The surface this binder covers is mostly one face of a target helix, running from a proline and small alanines to a polar stretch of arginine, glutamate and serine. Flanking loops and a glutamate on a nearby helix complete the site. The target is a LysR-family regulatory helix-turn-helix protein from Alphaproteobacteria, and the binder is a 91-residue helical minibinder.

Target sequence: MLVRHLSYFVALAREQHFARAANACAISQPTLSAAIARLESDLSTPLVRRGRRFEGLTPEGERLLEWARGVVADYERLCGDLQGMRGRV

Starting binder: GHPLDAEQREDLATLEEIRARARRPAFAARIDDLIEALRTGRLPEEVKRRLHAFLDALADEAIAEEFYKSSDGEDFWKVHEIYLRIARRNQ

The structures and binding effects described here come from computed predictions, not from measurements. Each trial modifies the best design so far, called the reference, and its substitutions carry forward only if they improve on it.

The first trial is Leu84His, in binder helix 5, where the leucine nestles against the target's Glu40, Ser44, Thr45 and Pro46. The variant is predicted to bind more weakly. Its placement is too uncertain to read contacts from, but a polar ring may be a poor substitute for leucine's hydrocarbon branch.

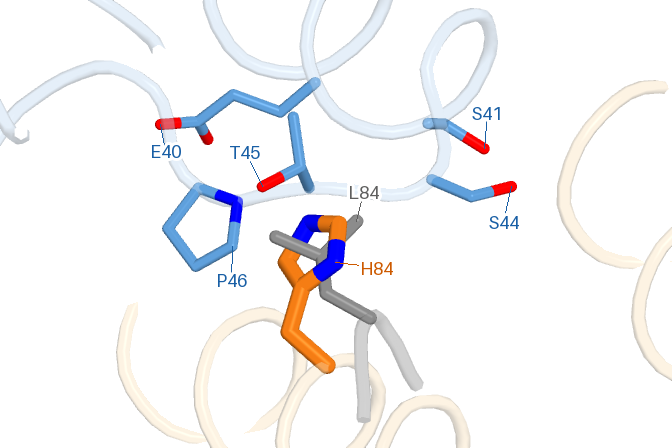
Leu84His, with the old side chain in gray, the new one in orange, and target residues Glu40, Ser41, Ser44, Thr45 and Pro46 in blue. Dashes in these pictures mark polar contacts in a single prediction; only those that persist from model to model count as bonds in the text.

Trial 2 replaces the same leucine through Leu84Ser and adds Glu61Thr in helix 4, where the glutamate hydrogen-bonds to target Ser28. Predicted affinity is far lower. Again no reliable bound arrangement emerges. Serine probably leaves leucine's space underfilled, though either substitution could contribute.

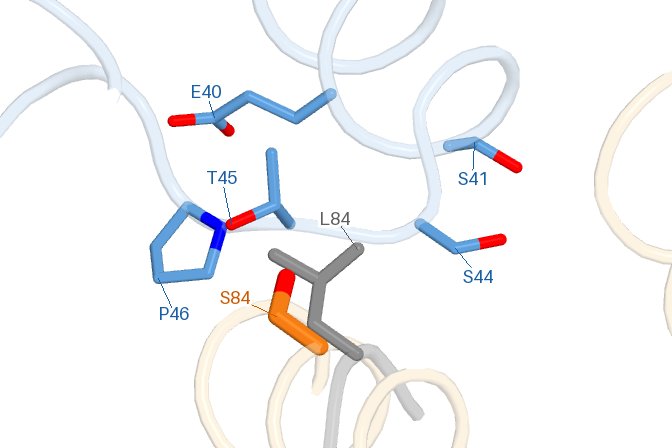
Leu84Ser beside target Glu40, Ser41, Ser44, Thr45 and Pro46.

Tyr68Phe, in trial 3, removes the hydroxyl from a helix 4 ring that rests on target Pro30. The result is a large predicted gain, and this design becomes the reference. Phenylalanine keeps the proline contact, while binder Gln91 now meets target Ser44. Proline's ring offers no hydrogen-bonding partner, so a purely nonpolar neighbor may suit it better.

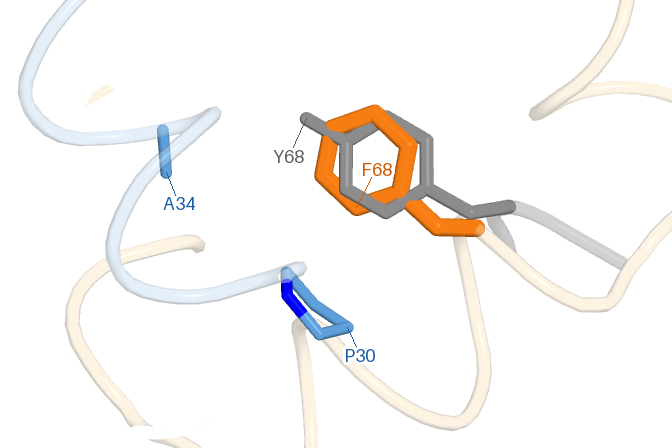
Tyr68Phe with target Pro30 and Ala34.

Binder Ala64, one turn earlier, also leans on target Pro30, and trial 4 tests Ala64Asp. Predicted affinity drops. The aspartate makes no lasting contact, although a salt bridge appears between binder Glu74 and target Arg52. A larger, charged group is probably unwelcome beside the proline.

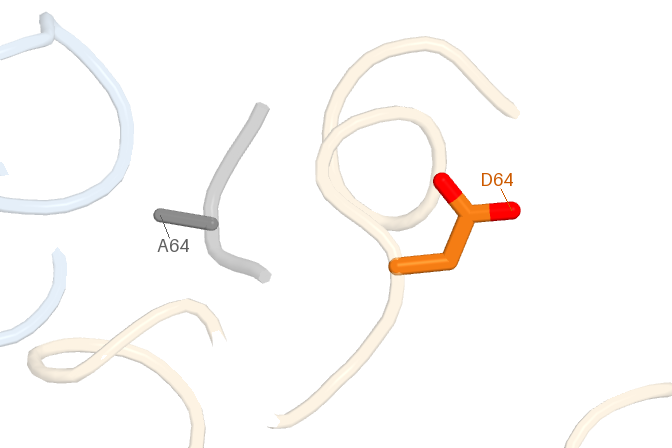
Ala64Asp, with the old binder overlaid on the new pose and no target residue near enough to draw.

Trial 5 makes His52Asn in helix 3, where the histidine lies against target Arg38 and hydrogen-bonds to it and to Ser41. This design is predicted to bind more tightly and takes over as the reference. Asparagine retains the Arg38 packing and the Ser41 bond, and binder Lys48 gains a hydrogen bond to target Ser44. A compact amide may fit this polar spot more comfortably, even without bonding to the arginine.

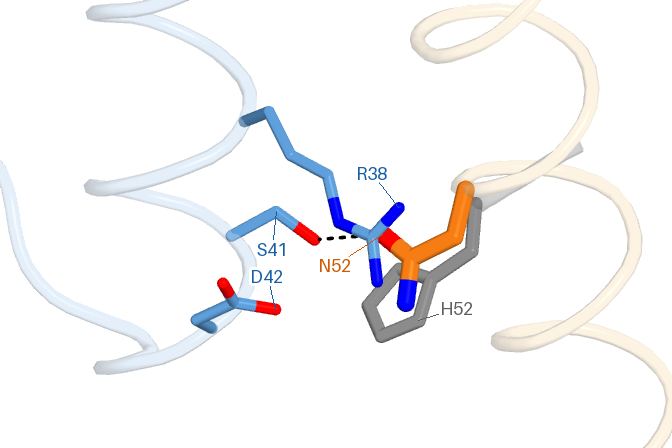
His52Asn near target Arg38, Ser41 and Asp42.

In this reference, binder Glu61 hydrogen-bonds to target Ser28 and Thr31. Trial 6, Glu61Pro, leaves predicted affinity about the same, so the reference stands. Proline only grazes Thr31, suggesting that those bonds offer little over bonding to water.

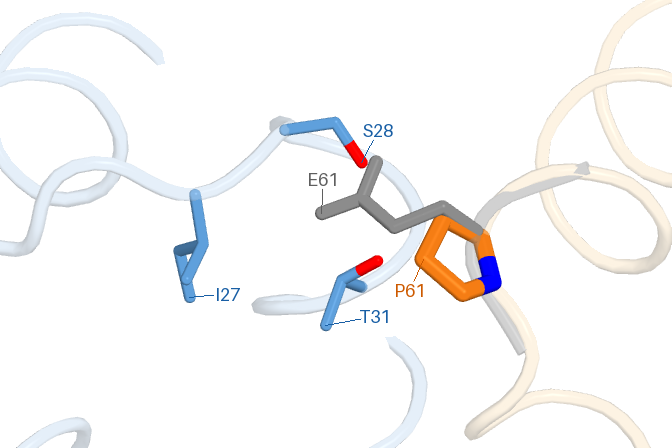
Glu61Pro alongside target Ile27, Ser28 and Thr31.

Trial 7 introduces Asp56His, replacing a helix 3 aspartate that forms a salt bridge with target Arg38. The predicted loss is large. Histidine scarcely reaches the arginine, and binder Glu61 settles against target Ser28 while losing its bond to Thr31. The likeliest cause is the missing negative charge opposite Arg38.

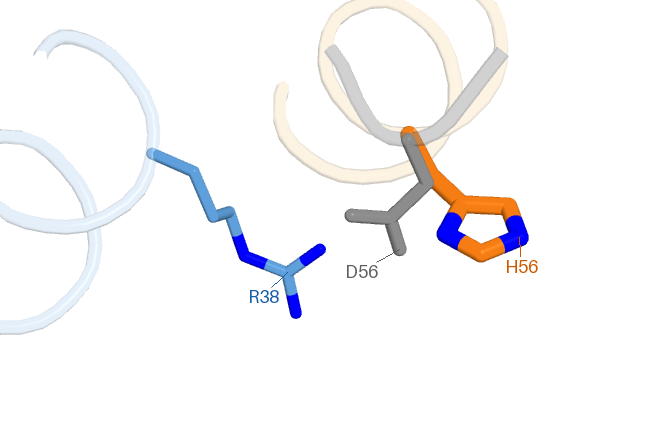
Asp56His and target Arg38.

Asn52Pro, in trial 8, replaces the asparagine that touches target Arg38 and bonds to Ser41. It is predicted to bind more weakly. Proline makes a backbone hydrogen bond to Arg38, but the Ser41 bond disappears, as do those from binder Lys48 and Glu61, while binder Leu84 picks up contact with target Ser44. Proline lacks a polar side chain and may also distort helix 3.

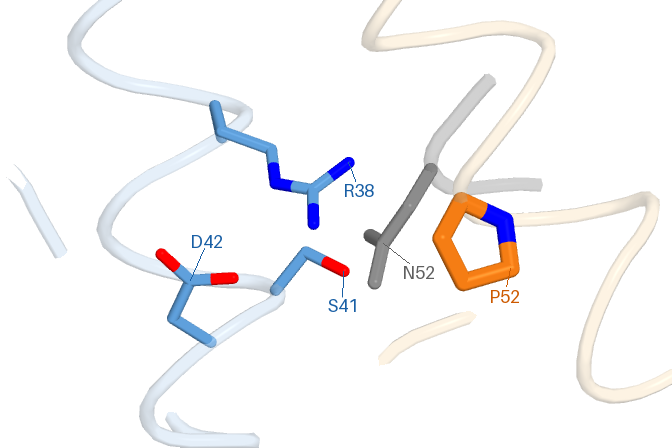
Asn52Pro next to target Arg38, Ser41 and Asp42.

Trial 9 tests Trp77Asp in helix 5, where the tryptophan spreads across target Ser33, Ala37 and Arg50. Predicted binding is essentially unchanged, and tryptophan stays. Aspartate merely brushes target Arg50 and Gly51, so the contacts do not explain why losing so much packing costs so little.

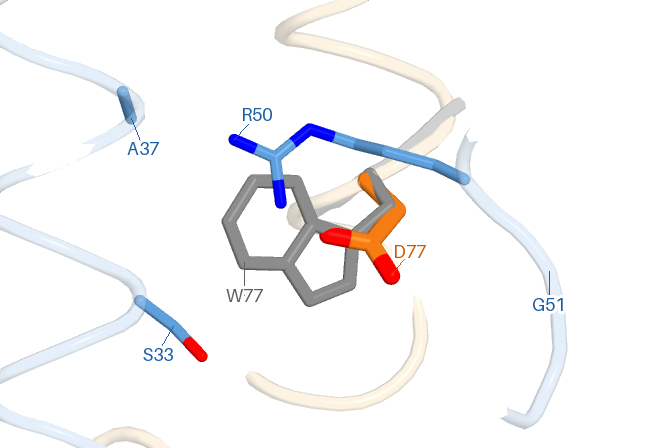
Trp77Asp with target Ser33, Ala37, Arg50 and Gly51.

Trial 10 combines Leu51Tyr, at a helix 3 position with no persistent target contact, and Ala64Gly, which removes the methyl group resting on target Pro30. Predicted affinity is higher, and both substitutions enter the reference. Tyr51 lightly touches target Ser41, as Gly64 does Pro30. The backbone of binder Ala59 gains a hydrogen bond to target Thr31, binder Glu61 trades its hydrogen bonds for packing against target Ser28, and binder Phe76 loses contact with target Ala37. The binder may be settling into a better position, but neither substitution can be credited alone.

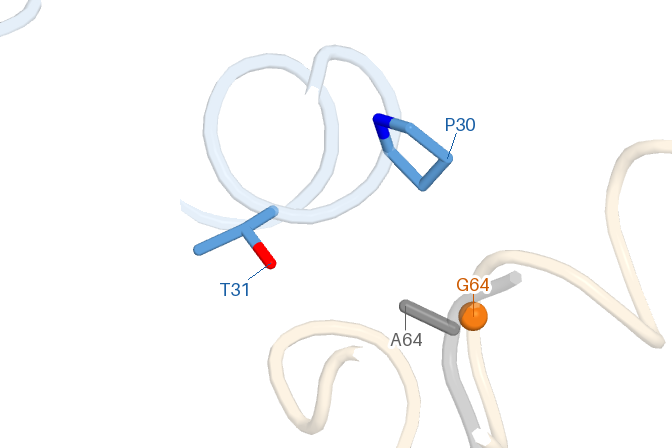
Ala64Gly beside target Pro30 and Thr31.

Leu58Trp, in trial 11, enlarges a helix 3 residue that skims target Pro30 and Ala34. It brings a predicted loss. Tryptophan does sit against Ala34, but accommodating its bulk may cost more than that contact returns.

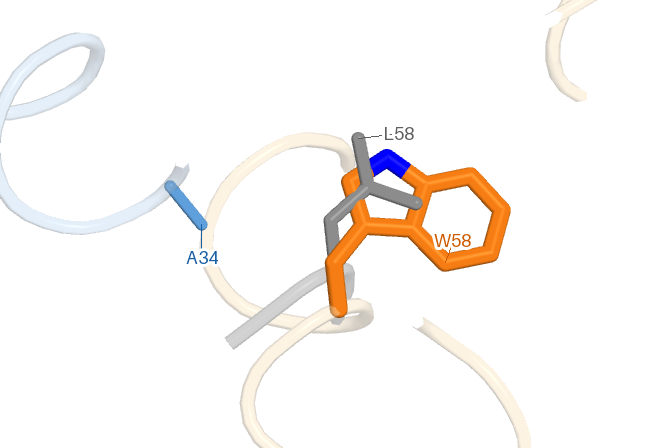
Leu58Trp and target Ala34.

Trial 12 pairs Leu38Ile, at a binder helix 2 position without steady target contact, with Asn52Phe, at the partner of target Arg38 and Ser41. The design is predicted to bind far more weakly. Ile38 stays out of contact, while Phe52 touches both target residues without a hydrogen bond, and binder Tyr83 also loses its bond to Ser41. Lost polar pairing around that serine is a plausible cause, though the substitutions are not tested separately.

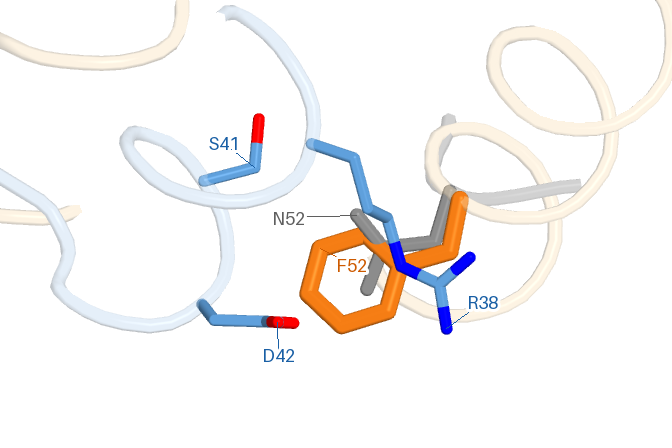
Asn52Phe near target Arg38, Ser41 and Asp42.

In trial 13, Glu61Lys reverses the charge beside target Ser28, and Leu84Phe replaces the leucine lying against target Glu40, Ser44, Thr45 and Pro46. Together they give a large predicted loss. Lysine still meets Ser28, but Phe84 lacks the Ser44 contact, and binder Gln91 loses it too. The ring may fit poorly, although this pair alone cannot show that.

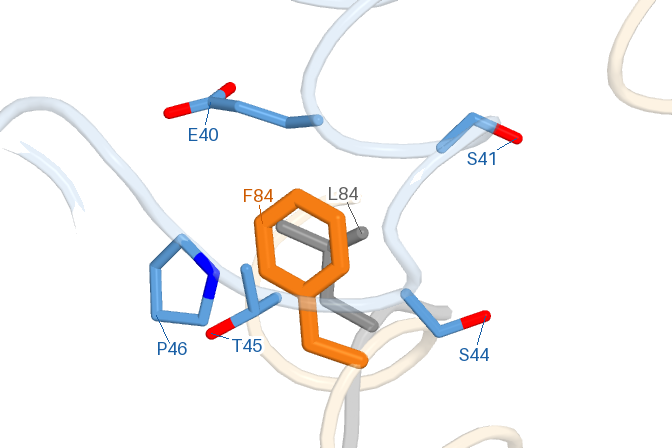
Leu84Phe, made together with Glu61Lys, among target Glu40, Ser41, Ser44, Thr45 and Pro46.

Trial 14 makes Ala22Thr at a binder loop position that has no regular contact with the target. Predicted affinity holds level, and the reference is kept. Threonine makes no stable contact either, which probably explains the indifference.

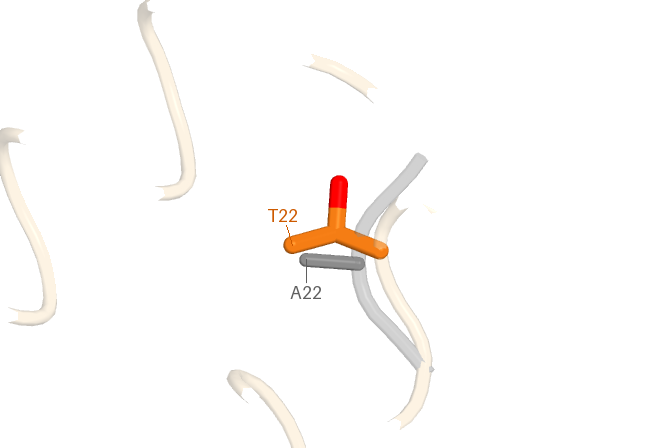
Ala22Thr, with no target residue close enough to show.

Trial 15 takes Leu84Phe by itself, again replacing the leucine between target Glu40 and the Ser44 to Pro46 loop. Predicted affinity is far lower, so this substitution is sufficient for a loss like that in trial 13. Phenylalanine reaches the same residues as leucine, but binder Tyr83 loses its bond to target Ser41 and binder Gln91 leaves Ser44. The larger ring may wedge its neighbors away from the target.

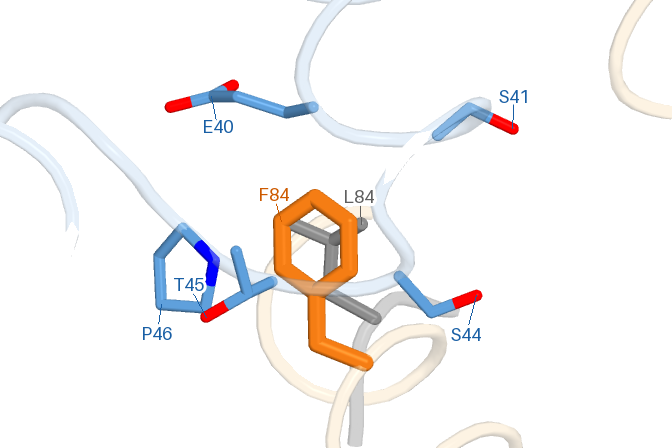
Leu84Phe alone, with target Glu40, Ser41, Ser44, Thr45 and Pro46.

His80Phe, in trial 16, alters a helix 5 residue that covers target Ala37 and hydrogen-bonds to Glu40. The variant is predicted to bind more weakly. Phenylalanine touches both, while binder Leu84 slips off target Thr45. The new ring cannot donate a hydrogen bond to the glutamate, which likely accounts for the loss.

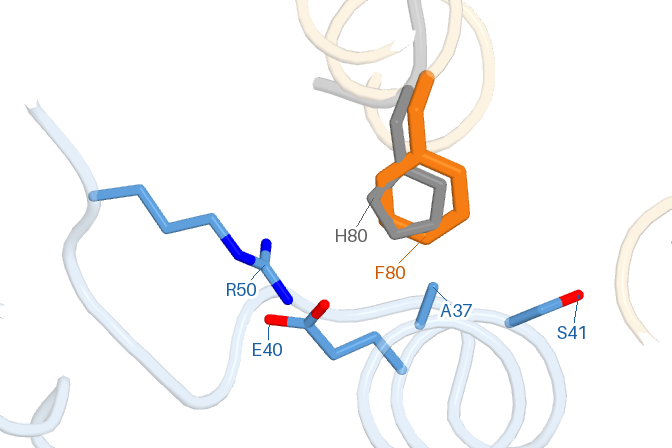
His80Phe alongside target Ala37, Glu40, Ser41 and Arg50.

Trial 17, Glu61Gln, neutralizes the side chain resting against target Ser28. There is no appreciable change in predicted binding, and glutamate remains. Glutamine makes the same contact, suggesting that the negative charge is dispensable here.

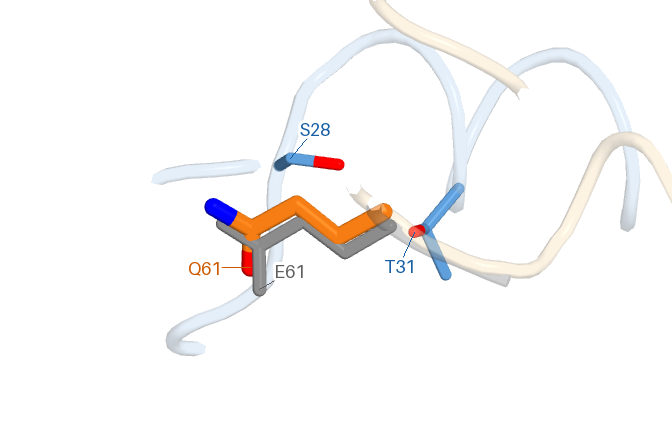
Glu61Gln with target Ser28 and Thr31.

The best design overall is the reference from trial 10. It carries Leu51Tyr, His52Asn, Ala64Gly and Tyr68Phe, has a confidently modelled interface, and is predicted to bind far more tightly than the start.

Final binder: GHPLDAEQREDLATLEEIRARARRPAFAARIDDLIEALRTGRLPEEVKRRYNAFLDALADEAIGEEFFKSSDGEDFWKVHEIYLRIARRNQ

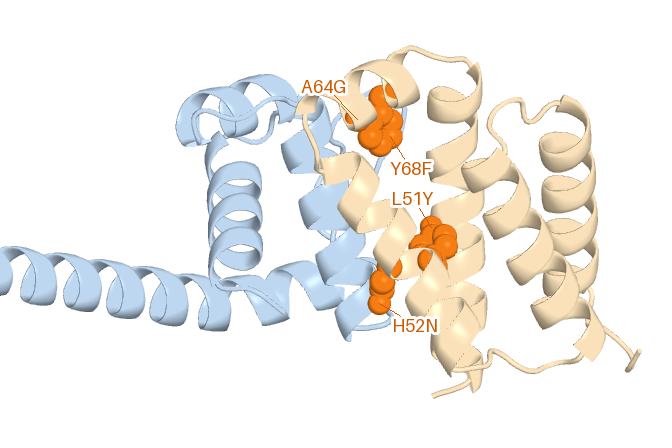
The final complex, with the target in pale blue, the binder in pale orange, and side chains that differ from the start as orange spheres.

Against this target, the predictions favor nonpolar contact at Pro30 and matched polar partners farther along the helix. Near that proline, they prefer phenylalanine to tyrosine at binder position 68, and a small, uncharged residue at 64, where glycine is tested only alongside Tyr51. In the polar stretch, they favor an acidic Asp56 for target Arg38, a compact Asn52 bonding with target Ser41 as Tyr83 does, and a hydrogen-bond donor such as His80 for target Glu40. Against the target's Ser44 to Pro46 loop, the medium-sized, aliphatic Leu84 outperforms every replacement tried.

Binder positions 61 and 77 tolerate the single substitutions tested, so a visible contact need not be an important one. What the predictions discourage is removing the charge at 56, adding one at 64, putting proline or probably phenylalanine at 52, giving up the hydrogen bond at 80, and placing bulky rings at 58 or 84.